# Fitting a minibinder to the edge of a NUDIX protein

The surface this binder covers is an exposed strand, flanked by a glycine-rich loop and by patches where arginines and glutamates lie among prolines. It belongs to a NUDIX domain-containing protein from Actinomycetes, possibly just one domain of it.

Target sequence: VVLPYDTGRGRVLLTRQFRYPAYVNDHPDGMLVEAAAGLLDADDPTAAVRRESAEELGVTLGPLTRVLAAYMSPGSVTERLHFFAAPYTPADRTGPGGGLEEDGEDIEVLEVPFSEALAMTRDGRIADGKTILLLQWAALDGPFAPGAGAA

Starting binder, 69 residues: DHELIRQAREIVRQYRYGEISFAELTDNLFDLFDAFGEPISRIATSKKGDLRIKDSQGNQLLFENIKKV

Co-folded model of the target and the binder:
């Protein structure tokens, strides 16, 4: 899972896509706002994150920061998610993203002011747990934390 | 506001005809809406070439087929 951020403009990149379990639980249109996620393999997780970001988001990432690893639903799911953040600049946005055509992906890429994205985690417009974690981490201890630029 | 929409259409046209980059498209739209006092809450793009702008008051503006010519 990766959160691309631009502190100079106060923006983050997220995705929006249909999630059938959310749809059947009456989430509006079944559309969830999420941080970009993909499978990390053990061979080169950094390269995997960069490849997924280029494909899904249309962005070339700067240096990756490992944020944490966490279980999201350990009573039901054995998967541990690995969380990253990385800077981007306007020049790093090479296109609209949305995934590869041959993969049948139908993803919207959102560029969102960080203050708005954080507000969305608090009022339920963002209801995805991994995404709430990353956005609130970014505000508490990450690139948008108070004093992050004061060092 | 019809002037905001007219200027947004011009920025999208500039992108379609290769006058500005994708990064300039989104950044210029953010700046335009800020100048009109209608800040953008998000810009959404997709591989189909749709661009959707949502402002802070919940109004939406859709541009279809924005792929470069």
């Amino acid at each position: 899972v990766v959160l691309p951020y631009d502190t100079g403009r106060g923006r983050v990149l997220l995705t929006r896509q249909f999630r059938y379990p959310a749809y059947v639980n009456d989430h509006p249109d079944g559309m969830l706002v999420e941080a970009a996620a993909g499978l990390l393999d053990a061979d080169d997780p950094t390269a995997a994150v960069r490849r997924e970001s280029a494909e899904e988001l249309g962005v070339t990432l700067g240096p990756l920061t490992r944020v944490l690893a966490a279980y999201m639903s350990p009573g039901s799911v054995t998967e541990r998610l690995h969380f990253f953040a990385a800077p981007y600049t306007p020049a790093d946005r090479t296109g609209p993203g949305g995934g590869l055509e041959e993969d049948g992906e139908d993803i919207e890429v959102l560029e969102v002011p960080f203050s708005e994205a954080l507000a969305m985690t608090r009022d339920g417009r963002i209801a995805d747990g991994k995404t709430i974690l990353l956005l609130q981490w970014a505000a508490l201890d990450g690139p948008f934390a108070p004093g992050a630029g004061a060092a | 506001d019809h002037e905001l929409i007219r200027q947004a259409r011009e920025i999208v046209r500039q992108y379609r005809y290769g006058e500005i980059s994708f990064a300039e498209l989104t950044d210029n739209l953010f700046d335009l809406f800020d100048a009109f006092g209608e800040p953008i809450s998000r810009i959404a793009t997709s591989k189909k070439g749709d661009l959707r702008i949502k402002d802070s008051q919940g109004n939406q503006l859709l541009f279809e087929n924005i792929k470069k010519v």

The binder's first strand pairs with the backbone of target Val109 and Glu111, while its second helix rests against target Arg9, Arg11, Pro90 and Pro113. All structures and outcomes here are computational predictions, and none has been measured. Each mutant is built on, and compared with, the best design so far, called the working design.

## 1. T26V

Q: What does T26V do in the binder's second helix?

A: It is predicted to be tolerated, with no clear gain. Threonine and valine are similar in shape, and both only graze target Arg93 and Glu111. The starting binder remains the working design.

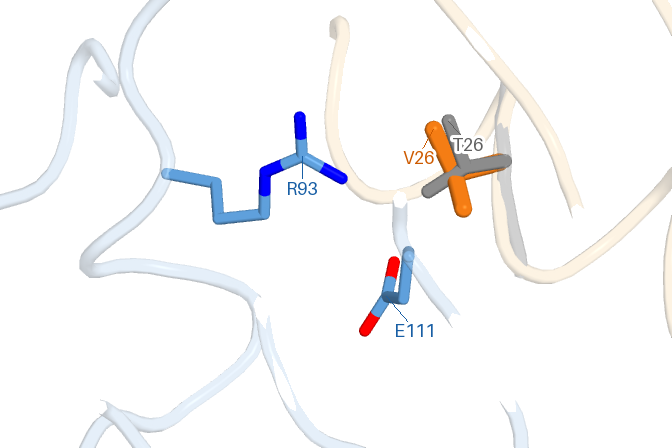
T26V beside target Arg93 and Glu111, with the old side chain gray, the new one orange and target residues blue. In every panel, a dashed line is a polar contact in that particular model; some don't hold up in repeat predictions, and the text doesn't count them.

## 2. R42Y

Q: How does R42Y, in the binder's first strand, fare?

A: The modelled interface improves greatly. Arginine lay against target Leu110 but brought its positive charge near target Arg16. Tyrosine removes that pairing and covers both Leu110 and Val112, a hydrophobic patch that plausibly suits a ring.

Binder Ser41 also gains a hydrogen bond to target Glu116, and binder Ala44 reaches Leu110, although binder Arg52 now sits near Arg16. R42Y enters the working design.

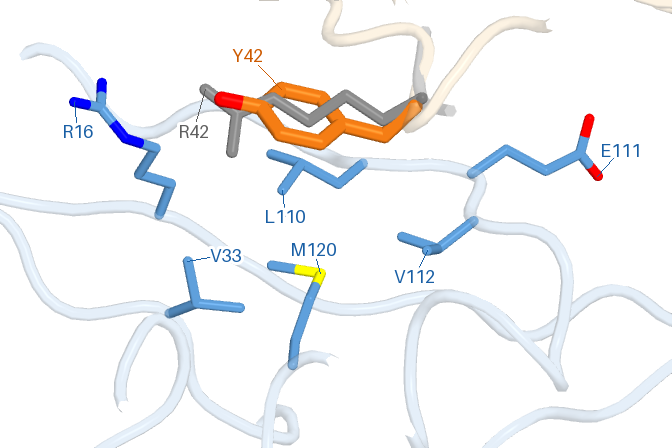
R42Y with target Arg16, Leu110 and Val112.

## 3. F30I

Q: What follows from F30I in the second helix?

A: It is predicted to be severely damaging. Phenylalanine rested on target Arg11 and Pro113, whereas with isoleucine the binder cannot be placed reliably. The flat ring may help seat the helix, and Phe30 stays.

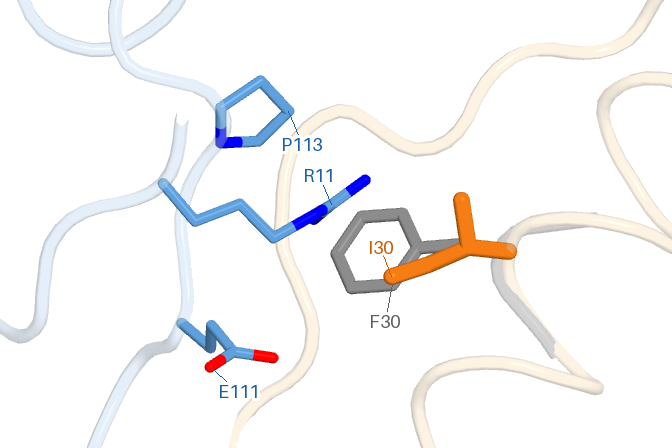
F30I with target Arg11, Glu111 and Pro113.

## 4. D27L

Q: What about D27L, on the same helix?

A: Computed binding holds about level. Aspartate formed salt bridges with target Arg9 and Arg11 but lay near the like-charged target Glu111. Leucine gives up both attraction and repulsion, keeps touching Arg9 and reaches target Pro90. These effects may cancel, and the change is not adopted.

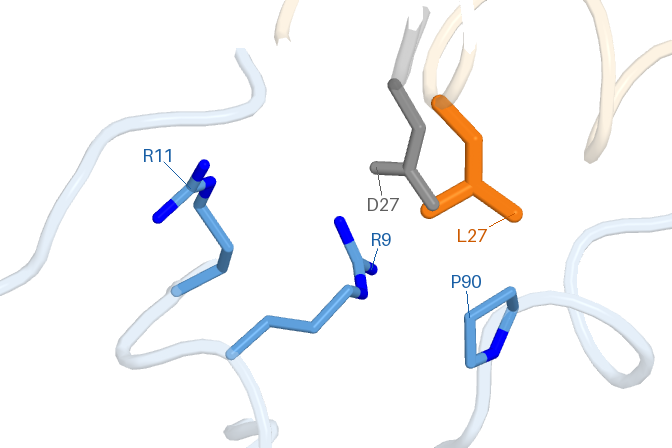
D27L with target Arg9, Arg11 and Pro90.

## 5. K48R

Q: How does K48R affect the loop after the binder's first strand?

A: The modelled interaction is essentially unchanged. Arginine makes the same salt bridge to target Asp106 that lysine did, so the working design keeps Lys48.

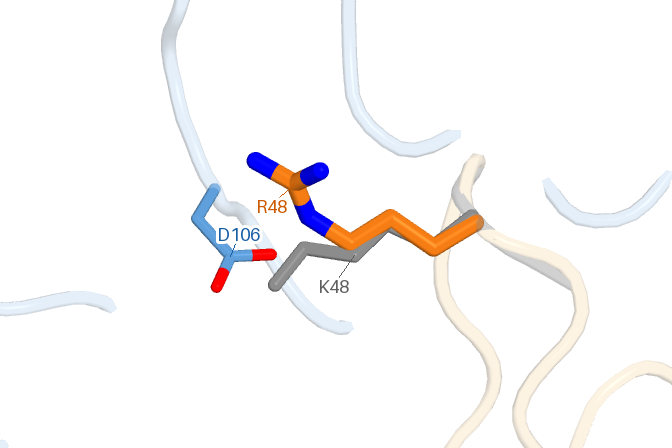
K48R beside target Asp106.

## 6. F30H

Q: What happens when F30H places histidine in the second helix?

A: Computed binding goes down. Histidine still lies against target Arg11 and Pro113, but its smaller, more polar ring probably covers them less well. Phe30 is retained.

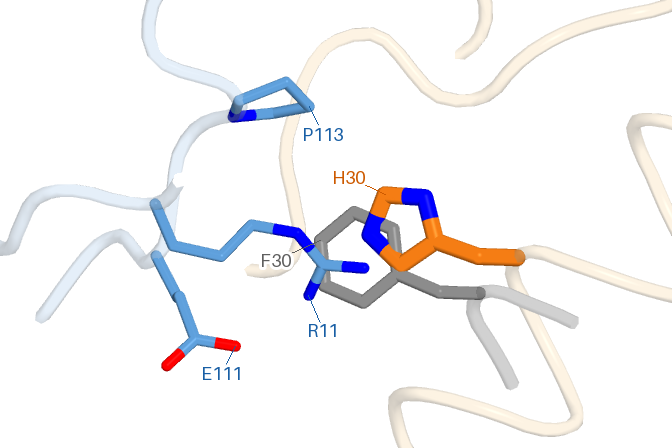
F30H with target Arg11, Glu111 and Pro113.

## 7. K48N

Q: How does the binder's loop take the neutral side chain of K48N?

A: The change is predicted to be tolerated. The salt bridge to target Asp106 disappears and asparagine finds no lasting partner, suggesting that the bridge contributes little. The working design is unaltered.

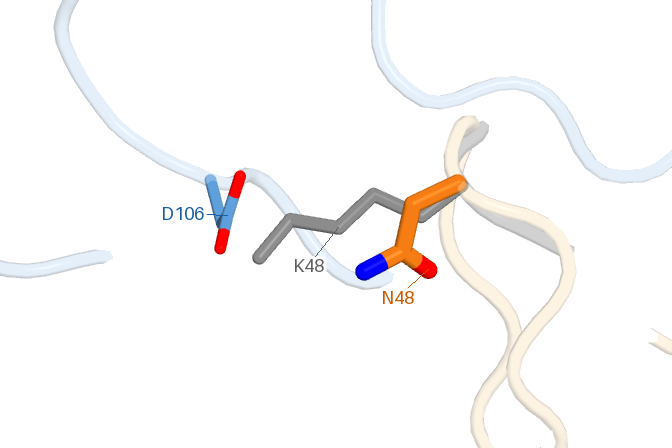
K48N beside target Asp106.

## 8. K48E

Q: And if K48E reverses the charge there?

A: Again, computed binding hardly moves. Glutamate replaces the salt bridge with a like charge near target Asp106, perhaps cheaply because water screens charges on a loop. Lys48 remains.

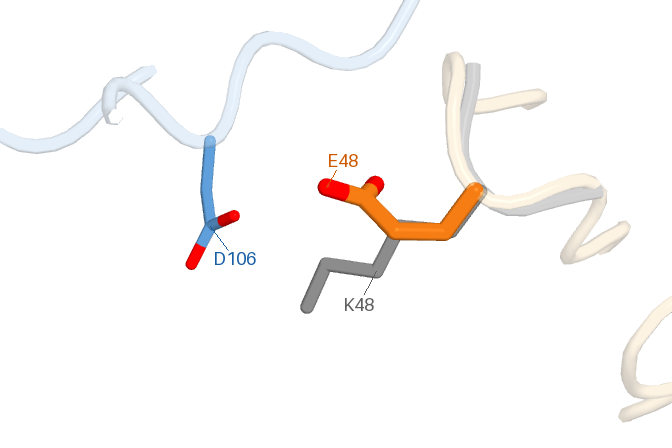
K48E beside target Asp106.

## 9. T26V

Q: What does T26V do now that the binder carries Tyr42?

A: This time it is expected to enhance affinity. Valine, like threonine, merely brushes target Arg93 and Glu111. Elsewhere, binder Phe22 gains contact with target Thr94, and binder Asp27 is no longer close to Glu111.

The helix may settle a little differently, but the contacts at position 26 do not explain why the outcome differs from before. T26V joins R42Y in the working design.

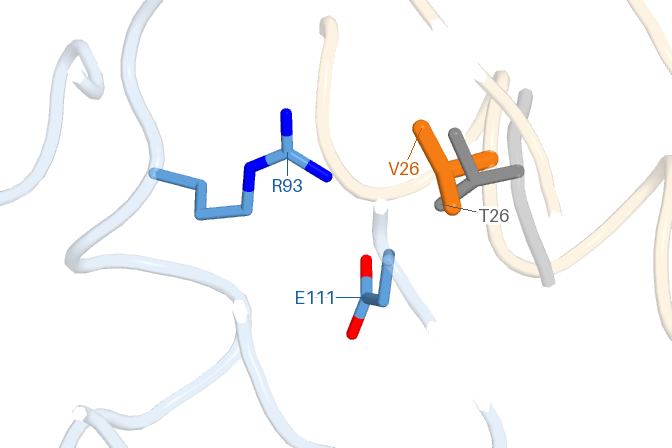
T26V with target Arg93 and Glu111.

## 10. F30I

Q: How does F30I fare in this updated binder?

A: The modelled interface deteriorates sharply. Phenylalanine lay across target Arg11, Glu111 and Pro113, and isoleucine once more leaves the binder without a dependable placement. Phe30 stays.

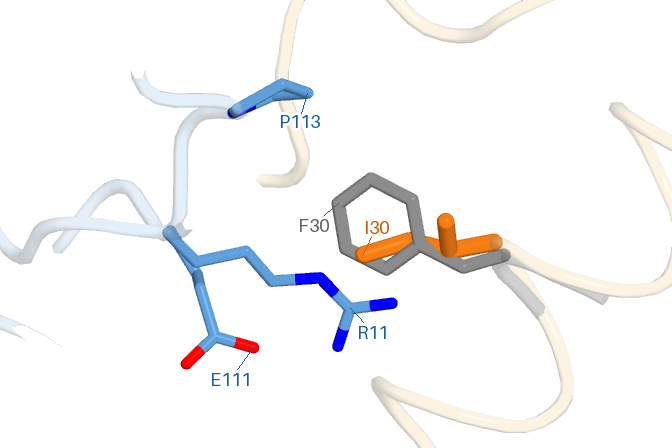
F30I among target Arg11, Glu111 and Pro113.

## 11. S46V

Q: What comes of S46V, at the end of the first strand?

A: The modelled interaction gets weaker. Serine only skimmed target Pro96, Gly97, Ile107 and Glu108. Valine presses against Glu108, while binder Phe22 loses target Thr94. A branched, nonpolar group may be a poor neighbour for this glutamate, and the change is dropped.

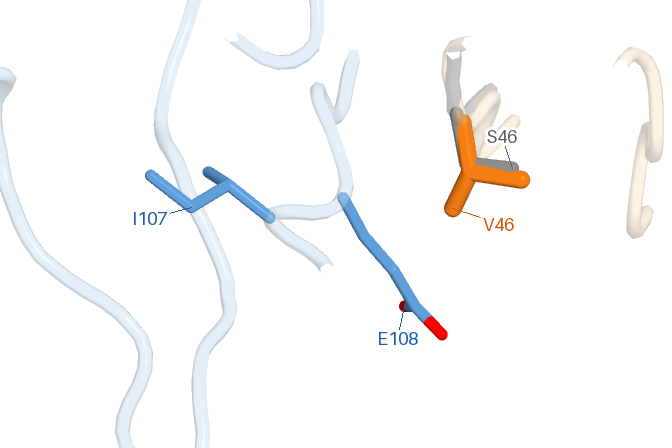
S46V with target Ile107 and Glu108.

## 12. A23M

Q: What does the longer side chain of A23M do in the second helix?

A: It is predicted to be tolerated, without benefit. Methionine keeps alanine's contact with target Pro90 and extends to Arg93. Binder Val26 and Tyr42 gain target Glu111 and Met120 respectively, but binder Asp27 stops resting on target Arg9 and nears Glu111. Gains and losses may offset each other, and Ala23 is kept.

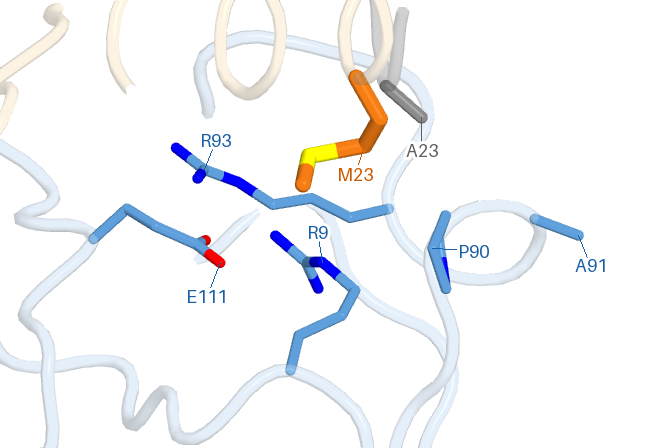
A23M with target Arg9, Pro90 and Arg93.

## 13. S41H

Q: What is the effect of S41H in the first strand?

A: It is expected to reduce affinity. Histidine touches and hydrogen-bonds to target Glu116 just as serine did, so the contacts offer no clear reason, though its bulk may be awkward. Ser41 remains.

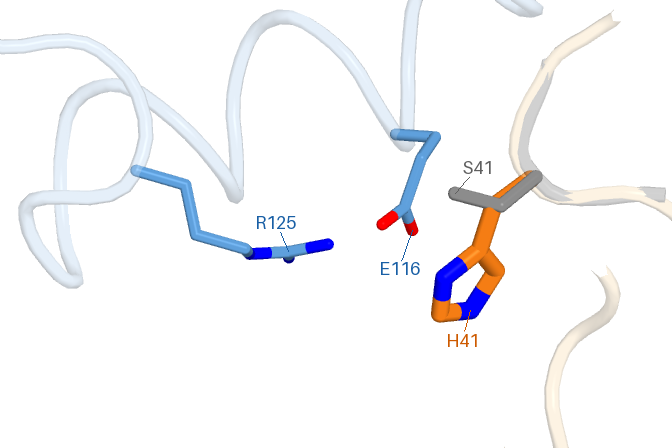
S41H with target Glu116 and Arg125.

## 14. F30Y

Q: What happens when F30Y adds a hydroxyl to the ring in the second helix?

A: Computed binding goes down. Tyrosine still covers target Arg11 and Pro113, and trades packing on Glu111 for a hydrogen bond to its backbone. Binder Lys48 gains target Glu105, but binder Phe22 loses target Thr94 and binder Asp27 approaches Glu111. Accommodating the hydroxyl may nudge the helix, and Phe30 is retained.

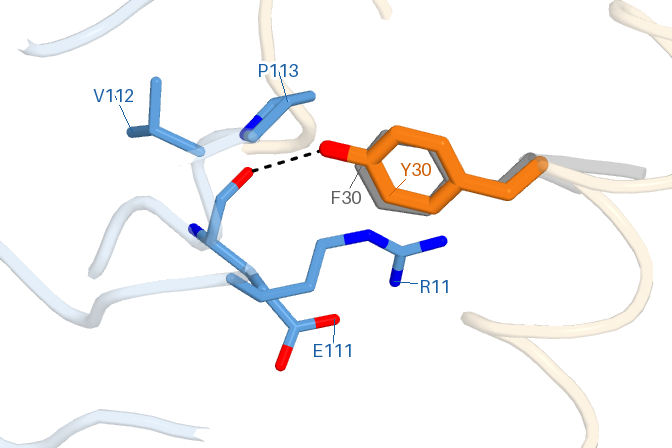
F30Y with target Arg11, Glu111 and Pro113.

## 15. S46N

Q: How does S46N fare at the end of the first strand?

A: It is predicted to be advantageous. Asparagine lies against target Glu108, which serine only skimmed, and the gain comes despite binder Asp27 moving near target Glu111. Valine reached Glu108 too, so the difference plausibly lies in asparagine's polarity or shape. S46N is carried forward.

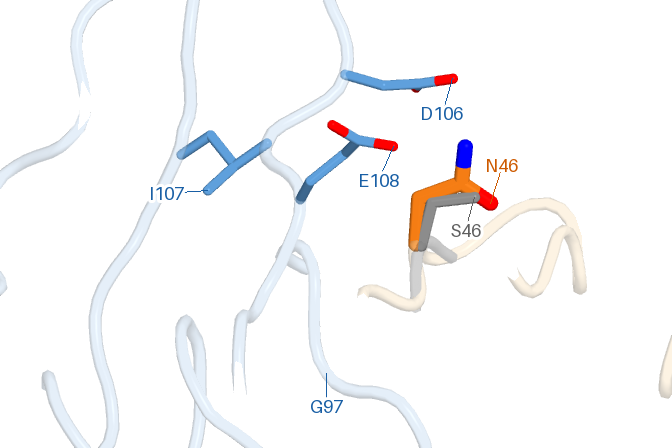
S46N with target Asp106, Ile107 and Glu108.

## 16. F30L

Q: What does F30L do in the second helix?

A: The modelled interaction gets much weaker. Leucine touches target Arg9 and Arg11 but abandons Glu111 and Pro113. The helix shifts: binder Ala23 leaves target Pro90 for Ala91 and the Arg93 backbone, and binder Asp27 loses its salt bridge to Arg11. Hydrophobicity without a flat ring seems insufficient, so Phe30 stays.

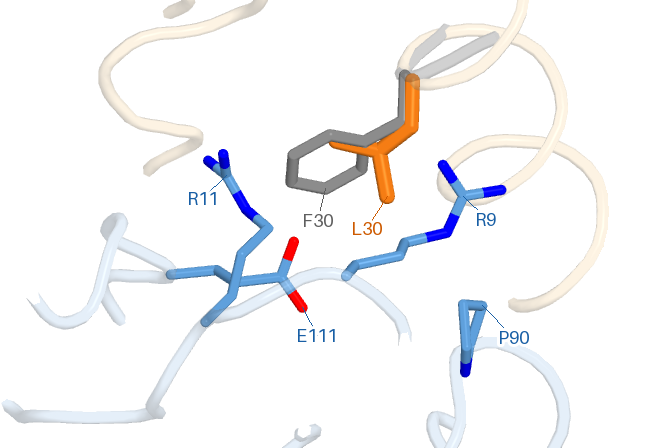
F30L with target Arg9, Arg11, Pro90 and Glu111, the old binder laid onto the new pose.

## 17. Y42V

Q: What results from Y42V in the first strand?

A: It is expected to reduce affinity greatly. Valine still touches target Leu110 and Val112, but binder Ala44 loses Leu110 and binder Ser41 loses its hydrogen bond to target Glu116. Relief of the repulsion between binder Asp27 and target Glu111 does not compensate. Tyrosine therefore seems to offer more than the removal of arginine's charge, probably broad coverage, and it is kept.

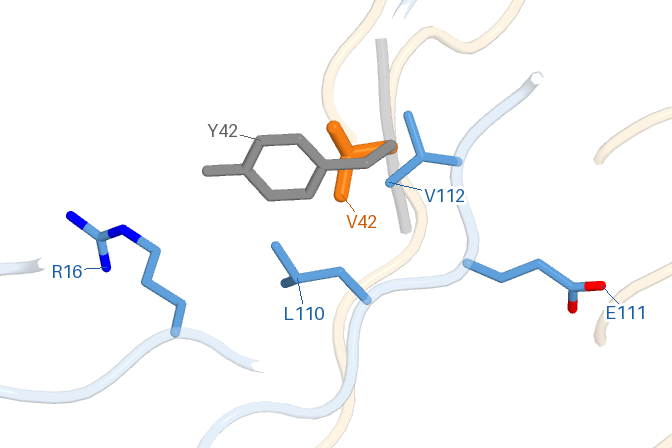
Y42V with target Leu110, Glu111 and Val112.

## What this target wants from a binder

The best design carries T26V/R42Y/S46N. Its interface is confidently modelled, and its predicted binding is far better than that of the starting binder.

Final binder: DHELIRQAREIVRQYRYGEISFAELVDNLFDLFDAFGEPISYIATNKKGDLRIKDSQGNQLLFENIKKV

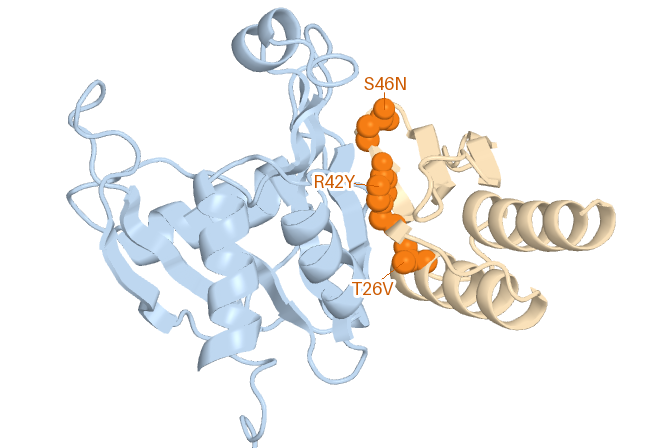
The final complex, with the target pale blue, the binder pale orange and side chains that differ from the start as orange spheres.

The predictions favor a paired strand supported by two aromatic side chains. Binder Ile43 and Thr45 bond to the backbone of target Glu111 and Val109. Beside them, binder position 42 does best with tyrosine spread over target Leu110 and Val112, rather than a small valine or an arginine near target Arg16.

On the helix, binder position 30 calls for phenylalanine across target Arg11, Glu111 and Pro113. More polar rings lower computed binding, and leucine or isoleucine lowers it far more.

Around these anchors, the models prefer a small serine at binder position 41 by target Glu116, asparagine at 46 by target Glu108, and valine at 26 once Tyr42 is present. Histidine at 41 and valine at 46 are best avoided. Binder positions 23, 27 and 48 accept the changes tried, so an extra contact or a salt bridge need not, by itself, improve predicted affinity.